Side-chain changes in a minibinder against gamma-glutamyl-gamma-aminobutyrate hydrolase

The binder covers a mostly helical surface of gamma-glutamyl-gamma-aminobutyrate hydrolase from unclassified Candidatus Dadabacteria, where aromatic and aliphatic side chains lie among charged residues and polar loops. All structures and binding outcomes described here are computed rather than measured.

Target sequence: MDRKRPVIGITTDIKDGSFVIEDAYARAVAKAGGIPILIPSIPESPGLLKETVSRIDGLLLPGSRDMDPKFYNEEPHPKLRPMSIERTETEFIVLKESSERRIPVLGICGGMQLLNVFFGGSLYQDISSFLPDAMPHEKGAVHDILIEDGTLLHKMSGSSKFHVNSYHHQAVKEIGRGLRVSATAPDGIVEGIESREPRYIVGIQWHPEREQSELADRIFESFVEECRQG

Starting binder, 89 residues: MSLEKSSSGKVRLRFESDDSEYEKTVNPSNLEAFLFRLFLQDEFREKFGGDGRIILEKDGNRVEVEFSAKDVEDVLEAVKKIVEEFEKL

In silico complex, binder last:
């Protein structure tokens, strides 16, 4: 039985005229047995992005700066640190194409937030401004998450409770259509979302690519294995 | 201070098909980005995508725009066309 390694497309940011992404994403994909490739943020070429998706077996949406709230019809908060519009547009295009082809999708941190908005949801633009009783979620805070039984994330992780890192100041506000919450922090902040069957679209709010943990290994291994089947 | 604080100065957009209707009120400055995201959603495209008509209303003024957004390549042009017609209001 010769199983080819799945090709995993990883979207990129734009900084100073370069397409860039933190190296940890590609390394995590490679460690899990996938072939990482980078997808440039070129929304002016939607047909090329469509063809790119036809040649990958899975899509990884990495962490990011903040999405422009125009995409969910809100005015910008003073603490917004926006990513380029071009990245958001590219990620929506490749996400739409991946969904149509039933290609598995994993969204991490800002990538989870993008998934939520794509499906019609919204974000708290700054947790401390809108949820003053929330626990710390920024700058490497560590907190528990509770994973709901019967979810894709529970199957991926193999357990219901973990300690995770946290590097985000935004959070899911309204959940997108056709998504369900798969994990929460003790303060109620959404830490995981996913599509209903039969699609494999999973979002997580923490950064497993930055951790040396069994949970991180299980997440990337499960994602890459799903891309092999599909 | 108006009791209907949220609707004045905003755009009411509406799509209609044989047995489906979609309606949303958005800020005019958000219209382009909001439509771009909306047109890429599978459920929306299944009901209203491809060739269609959108009705936009602001402050008692109204425009109807026909569009074609069958492929992802067409979405940018469709959104641009709708925004350009809205801006004529």
């Amino acid at each position: 039985m010769d199983r080819k390694r799945p090709v995993i497309g990883i979207t990129t940011d734009i900084k100073d005229g370069s397409f860039v992404i933190e190296d940890a994403y590609a390394r995590a994909v490679a460690k899990a047995g996938g072939i990482p490739i980078l997808i440039p943020s070129i929304p002016e070429s939607p047909g090329l992005l469509k063809e790119t998706v036809s040649r990958i077996d899975g899509l990884l949406l990495p962490g990011s700066r903040d999405m422009d709230p125009k995409f969910y019809n809100e005015e910008p908060h003073p603490k917004l640190r926006p990513m380029s519009i071009e990245r958001t547009e590219t990620e929506f295009i490749v996400l739409k194409e991946s969904s149509e082809r039933r290609i598995p999708v994993l969204g991490i941190c800002g990538g989870m937030q993008l998934l939520n908005v794509f499906f019609g949801g919204s974000l708290y633009q700054d947790i401390s401004s809108f949820l003053p009783d929330a626990m710390p979620h920024e700058k490497g805070a560590v907190h528990d998450i509770l994973i709901e039984d019967g979810t894709l994330l529970h199957k991926m992780s193999g357990s219901s409770k973990f300690h995770v890192n946290s590097y985000h100041h935004q959070a899911v506000k309204e959940i997108g259509r056709g998504l369900r919450v798969s994990a929460t922090a003790p303060d109620g902040i959404v830490e995981g979302i996913e599509s209903r069957e039969p699609r494999y679209i999973v979002g997580i709010q923490w950064h497993p690519e930055r951790e040396q943990s069994e949970l991180a290994d299980r997440i990337f291994e499960s994602f890459v294995e799903e891309c092999r089947q599909g | 201070m108006s009791l209907e604080k949220s609707s004045s100065g905003k755009v009411r957009l509406r799509f209609e098909s044989d047995d489906s209707e979609y309606e949303k009120t958005v800020n005019p400055s958000n219209l382009e980005a909001f439509l771009f995201r909306l047109f890429l959603q599978d459920e929306f495209r299944e009901k209203f995508g491809g060739d269609g008509r959108i009705i936009l209303e602001k402050d008692g003024n109204r425009v109807e725009v026909e569009f074609s957004a069958k492929d992802v390549e067409d979405v940018l042009e469709a959104v641009k066309k709708i925004v350009e017609e809205f801006e004529k209001l």

Each candidate is made from the working design, the best design so far, which is initially the starting binder. Target residues are labelled as such, and all others belong to the binder.

1. The first candidate combines p.Phe34Leu, p.Leu40Lys, p.Asp42Asn and p.Glu73Asp. In helix 1, Phe34 touches target Asn73 and Leu40 rests against target Phe92, Ile93 and Lys96. Loop residue Asp42 bonds to target Ser99 and Arg199, and Glu73 in helix 3 meets target Pro46 and Gly47. The variant shows far poorer predicted binding. No reliable pose emerges, possibly because lysine brings charge onto a hydrophobic patch while asparagine forfeits a salt bridge.

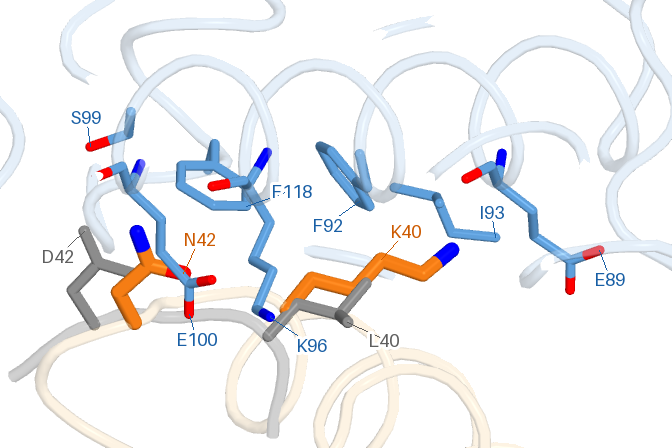
Changes p.Leu40Lys and p.Asp42Asn overlaid on the working design's pose, with old side chains gray, new ones orange, and target residues, including Phe92, Ile93 and Ser99, blue. Only one of the repeated predictions is pictured each time, with dashes for its possible hydrogen bonds; some don't hold up in repeat predictions, and the text doesn't count them.

2. Here p.Thr25Tyr and p.Asp71Tyr accompany p.Leu40Lys. Thr25 in strand 2 makes a backbone hydrogen bond to target Asn73, and loop residue Asp71 grazes target Lys50. Modelled binding gets much worse. The binder's placement is uncertain, and the recurring Lys40 is a plausible cause.

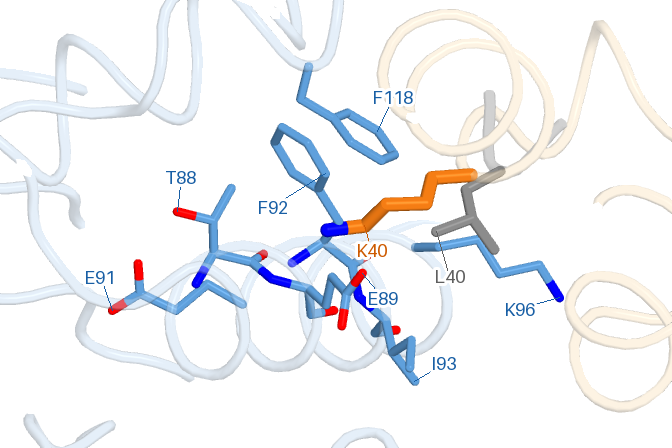
Change p.Leu40Lys overlaid on the working design's pose, near target Phe92, Ile93 and Lys96.

3. Changes p.Val26Ile, p.Leu40Ile and p.Glu73Ile alter contacts with target Asn73, Phe92 and Pro46, respectively. When they are applied, binding is expected to weaken sharply. No dependable pose results. Isoleucine branches nearer the backbone than leucine, so shape may matter at position 40, although that change is not isolated.

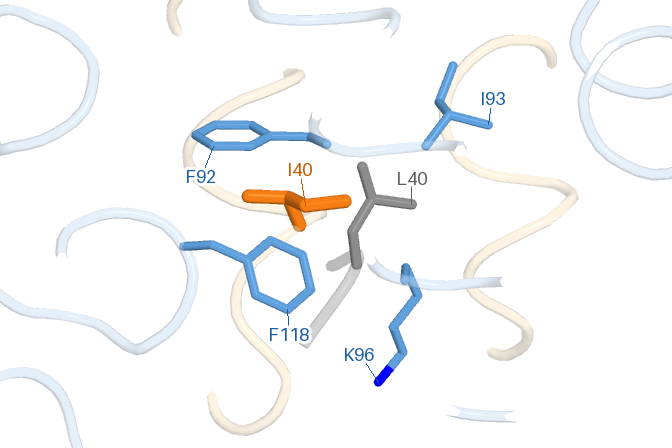
Change p.Leu40Ile beside target Phe92, Ile93, Lys96 and Phe118.

4. This candidate carries p.Ala33Ser, p.Asp42Gly and p.Glu73Tyr. Ala33 in helix 1 lies against target Lys70 and Phe71, while Asp42 pairs with target Arg199. The variant shows much poorer computed binding. The binder sits differently, with Ser33 at target Pro46 and Tyr73 at target Phe118, Phe119 and Arg177, suggesting that the changes together undermine the original orientation.

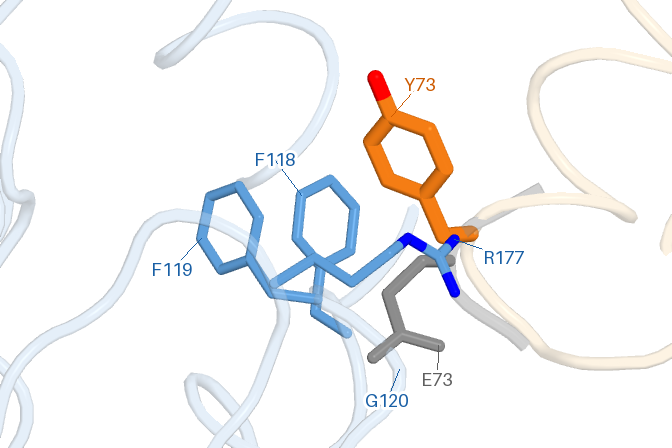
Change p.Glu73Tyr near target Phe118, Phe119 and Arg177, with the working design overlaid on the candidate's pose.

5. The changes are p.Ser29Ala, p.Asp42Phe and p.Val72Phe. Ser29 in helix 1 brushes target Lys70 and Glu75, and Val72 in helix 3 touches target Pro46, Lys50 and Ile93. Predicted binding gets worse. Phe42 leans on target Arg199 but loses the salt bridge and the hydrogen bond to target Ser99, while Phe72 loses target Lys50. Packing probably compensates poorly for the polar bonds.

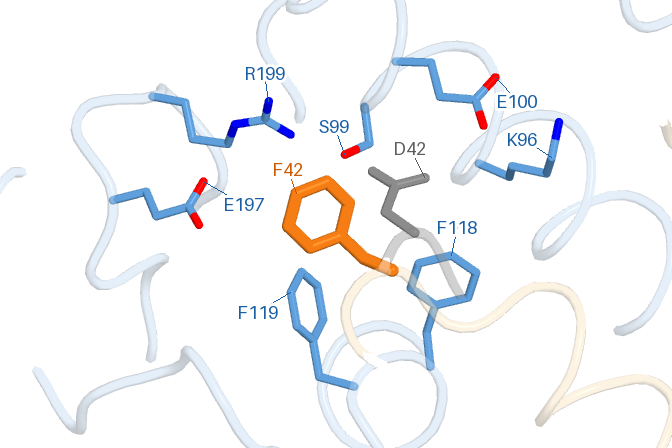
Change p.Asp42Phe beside target Ser99, Glu100 and Arg199.

6. Changes p.Asn27Gln, p.Ser29Asn, p.Phe36Tyr and p.Leu40Ala come together. Loop residue Asn27 hydrogen-bonds to target Asn73 and Glu75, and Phe36 in helix 1 covers target Glu89, Phe92 and Ile93. Contact with the target is predicted to weaken greatly. The model settles on no clear pose, perhaps because alanine underfills the hydrophobic patch and tyrosine adds a hydroxyl there.

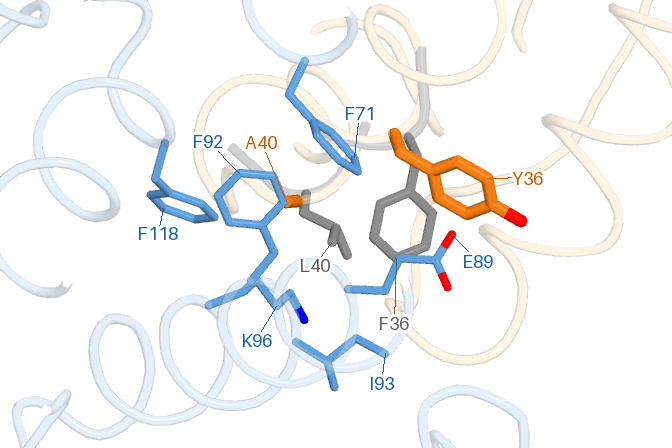
Changes p.Phe36Tyr and p.Leu40Ala overlaid on the working design's pose, near target Glu89, Phe92 and Ile93.

7. This candidate combines p.Phe36Ile, p.Arg37Gln, p.Gln41Tyr and p.Glu43Arg. Arg37 in helix 1 hydrogen-bonds to the target backbone at Phe71 and Val117. In the following loop, Gln41 bonds to the backbone of target Phe118 and Glu43 pairs with target Arg177. The variant shows far poorer modelled binding. Its placement is unresolved, but repulsion between Arg43 and target Arg177 could contribute.

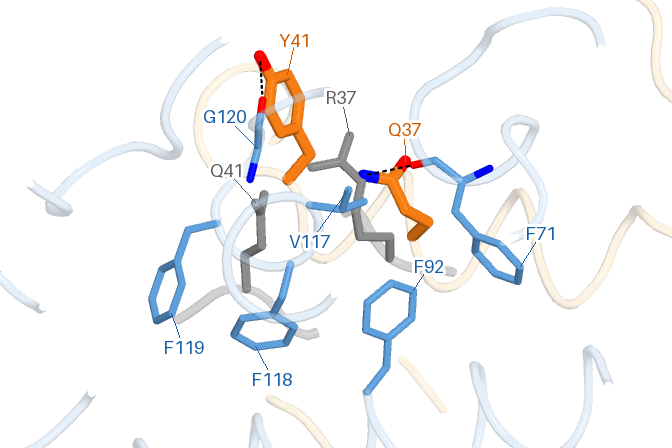
Changes p.Arg37Gln and p.Gln41Tyr beside target Phe71, Val117 and Phe118.

8. Changes p.Ser29Asp, p.Arg37Glu, p.Gln41Val and p.Val72Ile replace residues facing target Glu75, Phe92, Phe118 and Ile93, respectively. Computed binding gets much worse. No trustworthy pose is found, possibly because neither glutamate nor valine can donate side-chain hydrogen bonds to the target backbone.

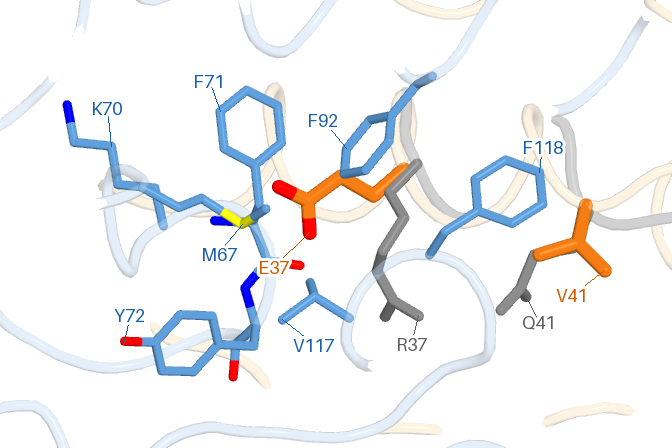
Changes p.Arg37Glu and p.Gln41Val overlaid on the working design's pose, near target Phe71, Val117 and Phe118.

9. Changes p.Ala33Asp, p.Leu40Val, p.Asp42Asn and p.Val72Phe affect contacts with target Phe71, Phe92, Arg199 and Ile93, respectively. Binding is expected to weaken severely. The pose is uncertain, and a charge beside target Phe71, a shorter residue 40 and a neutral residue 42 are all possible causes.

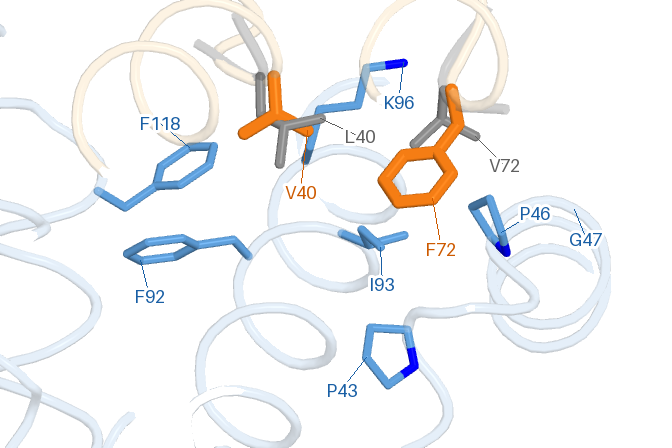
Changes p.Val72Phe and p.Leu40Val overlaid on the working design's pose, near target Pro46, Phe92 and Ile93.

10. This candidate carries p.Asn27Leu, p.Asn30Asp and p.Gly50Lys. Asn30 in helix 1 touches target Lys70 and, like Asn27, hydrogen-bonds to target Asn73, whereas loop residue Gly50 has no lasting contact. The variant shows far poorer predicted binding. It cannot be placed reliably, and Asp30 may be unwelcome near the acidic target Glu74 and Glu75.

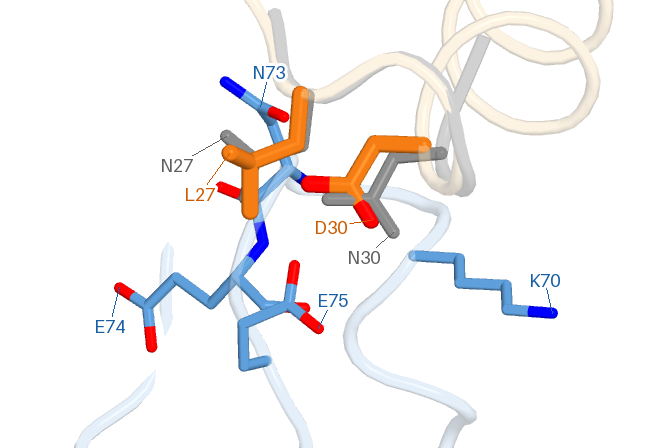
Changes p.Asn30Asp and p.Asn27Leu overlaid on the working design's pose, near target Lys70, Asn73 and Glu75.

11. Changes p.Asn27Glu, p.Phe34Tyr, p.Arg37Gln and p.Asp42Glu replace partners of target Glu75, Asn73, Phe71 and Arg199, respectively. Predicted binding stays about where it was, and the starting binder remains the working design. Glu42 keeps the bonds to target Ser99 and Arg199, and Tyr34 additionally reaches target Tyr72. Gln37 touches target Phe71 and Phe92 without arginine's hydrogen bonds, and Glu27 faces the like charge of target Glu75. Gains and losses may cancel.

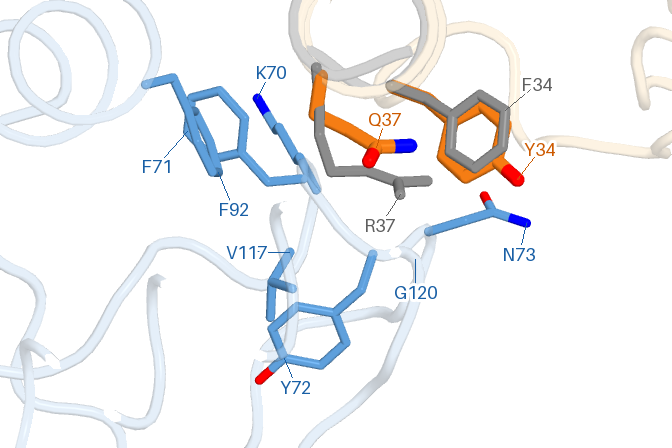
Changes p.Arg37Gln and p.Phe34Tyr beside target Phe71, Tyr72, Asn73 and Phe92.

12. Changes p.Leu40Lys, p.Gln41Asn, p.Glu43Leu and p.Glu73Asp alter contacts with target Phe92, Phe118, Arg177 and Pro46, respectively. When they are applied, modelled binding weakens greatly. No clear pose emerges. Lys40 is again suspect, and Leu43 cannot form a salt bridge.

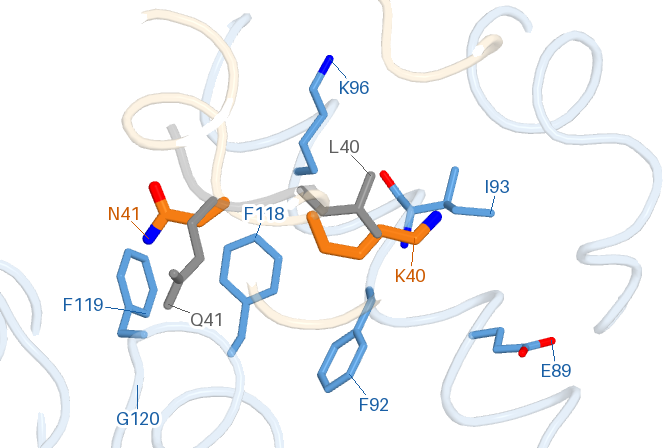
Changes p.Leu40Lys and p.Gln41Asn overlaid on the working design's pose, near target Phe92, Lys96 and Phe118.

13. This candidate combines p.Ala33Arg, p.Arg37Pro, p.Leu40Phe and p.Asp71Ala. The first three sites together cover target Phe71 and Phe92, and Asp71 skims target Lys50. The variant shows much poorer computed binding. Its pose is undetermined; proline may distort helix 1, and the larger side chains may crowd the interface.

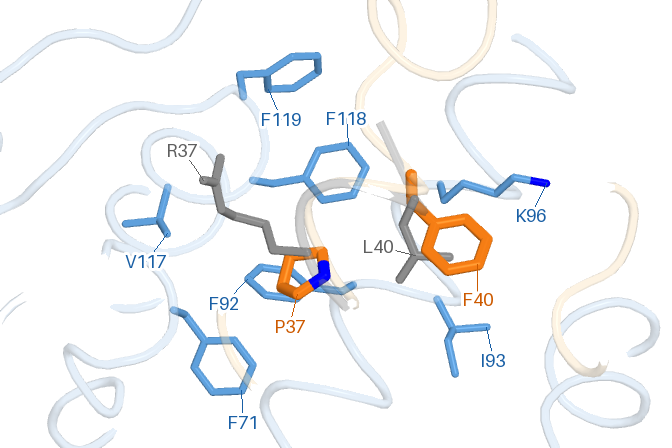
Changes p.Arg37Pro and p.Leu40Phe overlaid on the working design's pose, near target Phe71, Phe92 and Phe118.

14. The changes are p.Asn27Leu, p.Arg45Gln and p.Ile55Leu. Asn27 hydrogen-bonds to target Glu75, Arg45 in helix 2 lies near target Lys96, and Ile55 in strand 3 has no persistent target contact. Predicted binding gets better, and this becomes the working design. Leu27 keeps the backbone bond to target Asn73 and rests against target Glu75, while Gln45 and Leu55 make no stable contact. Relief of repulsion from target Lys96, the new packing, or both may be responsible.

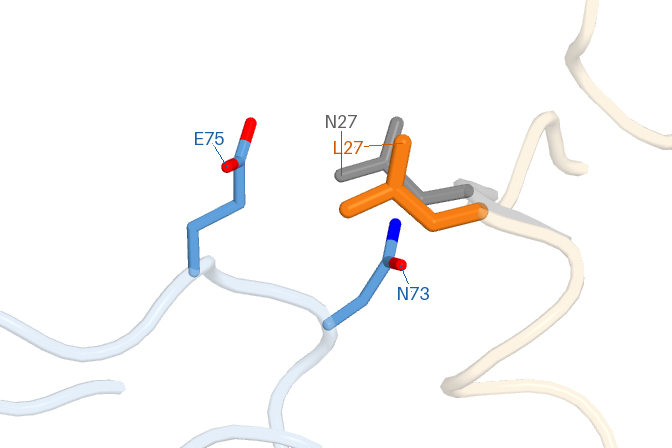
Change p.Asn27Leu beside target Asn73 and Glu75.

15. This candidate adds p.Arg14His, p.Glu43Asp, p.Gly50Lys and p.Leu76Arg. Arg14 in strand 1 and Gly50 lack regular target contacts, Glu43 pairs with target Arg177, and Leu76 in helix 3 touches target Pro46. Binding is expected to strengthen, and all four changes are carried forward. Arg76 forms a salt bridge with target Glu89, Asp43 keeps the one with target Arg177, and Asp71 gains one with target Lys50, although it also nears target Glu97. The new charge pairs plausibly outweigh the loss of Gln41's bond to target Phe118. With Leu27 and Lys50 both accommodated, p.Asn30Asp becomes the likeliest liability in candidate 10.

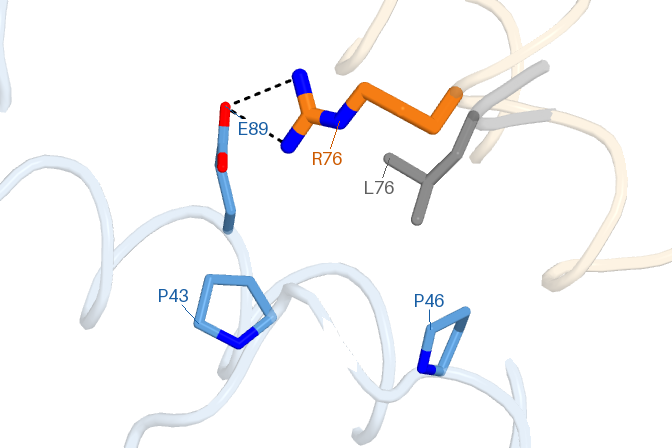
Change p.Leu76Arg beside target Pro43, Pro46 and Glu89.

16. The changes are p.Arg12Leu in strand 1, p.Ser20His in a loop and p.Thr25Ile. Of the old residues, only Thr25 consistently meets the target, through its backbone bond to target Asn73. The variant shows far poorer predicted binding and is not kept. Ile25 retains that bond, Val72 trades target Lys50 for target Pro46, and Arg76 gains a bond to the backbone of target Pro43. These contacts do not explain so large a drop.

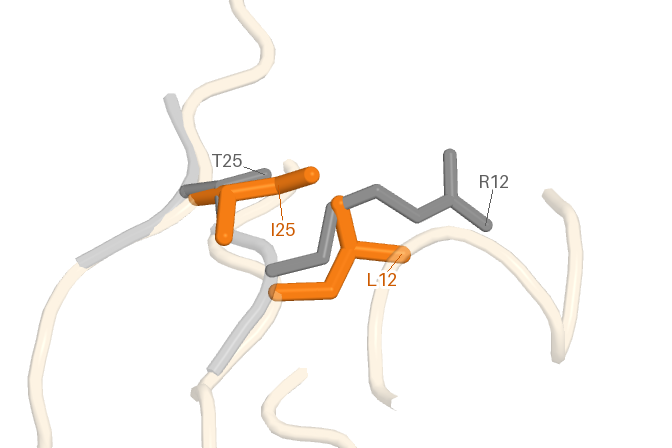
Changes p.Thr25Ile and p.Arg12Leu, with no target residue near enough to be drawn.

The best design overall is candidate 15, which is predicted to bind far better than the starting binder and has a confidently modelled interface. It carries p.Arg14His, p.Asn27Leu, p.Glu43Asp, p.Arg45Gln, p.Gly50Lys, p.Ile55Leu and p.Leu76Arg.

Final sequence: MSLEKSSSGKVRLHFESDDSEYEKTVLPSNLEAFLFRLFLQDDFQEKFGKDGRILLEKDGNRVEVEFSAKDVEDVREAVKKIVEEFEKL

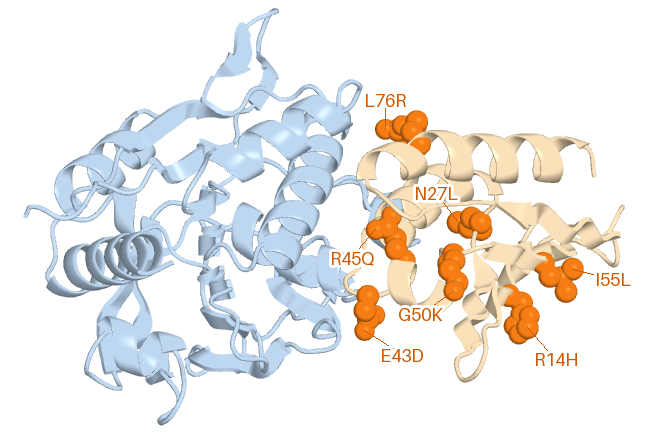
The whole final complex, with the target pale blue, the binder pale orange, and side chains that differ from the start as orange spheres.

The predictions favor a hydrophobic center on helix 1, with Phe36 and Leu40 over the patch around target Phe92 and Ile93, and a small Ala33 against target Phe71. Every candidate replacing Leu40, whether with a charged, smaller, differently branched or aromatic residue, fares far worse, although none changes it alone. Arg37 supplies packing and a bond to the target backbone, but glutamine is tolerated there in one combination. Target Asn73 is held by the backbone at positions 25 and 27 and by a neutral Asn30, while a compact Val72 adjoins target Ile93.

Around this center, the predictions favor complementary charges: acids at 42 and 43 for target Arg199 and Arg177, Asp71 for target Lys50, Arg76 for target Glu89, and a neutral residue at 45, where arginine lies near target Lys96. They argue against losing the acids at 42 and 43, adding an acid at 30, 33 or 37, and placing proline in helix 1. Each preference is inferred from changes made in combination.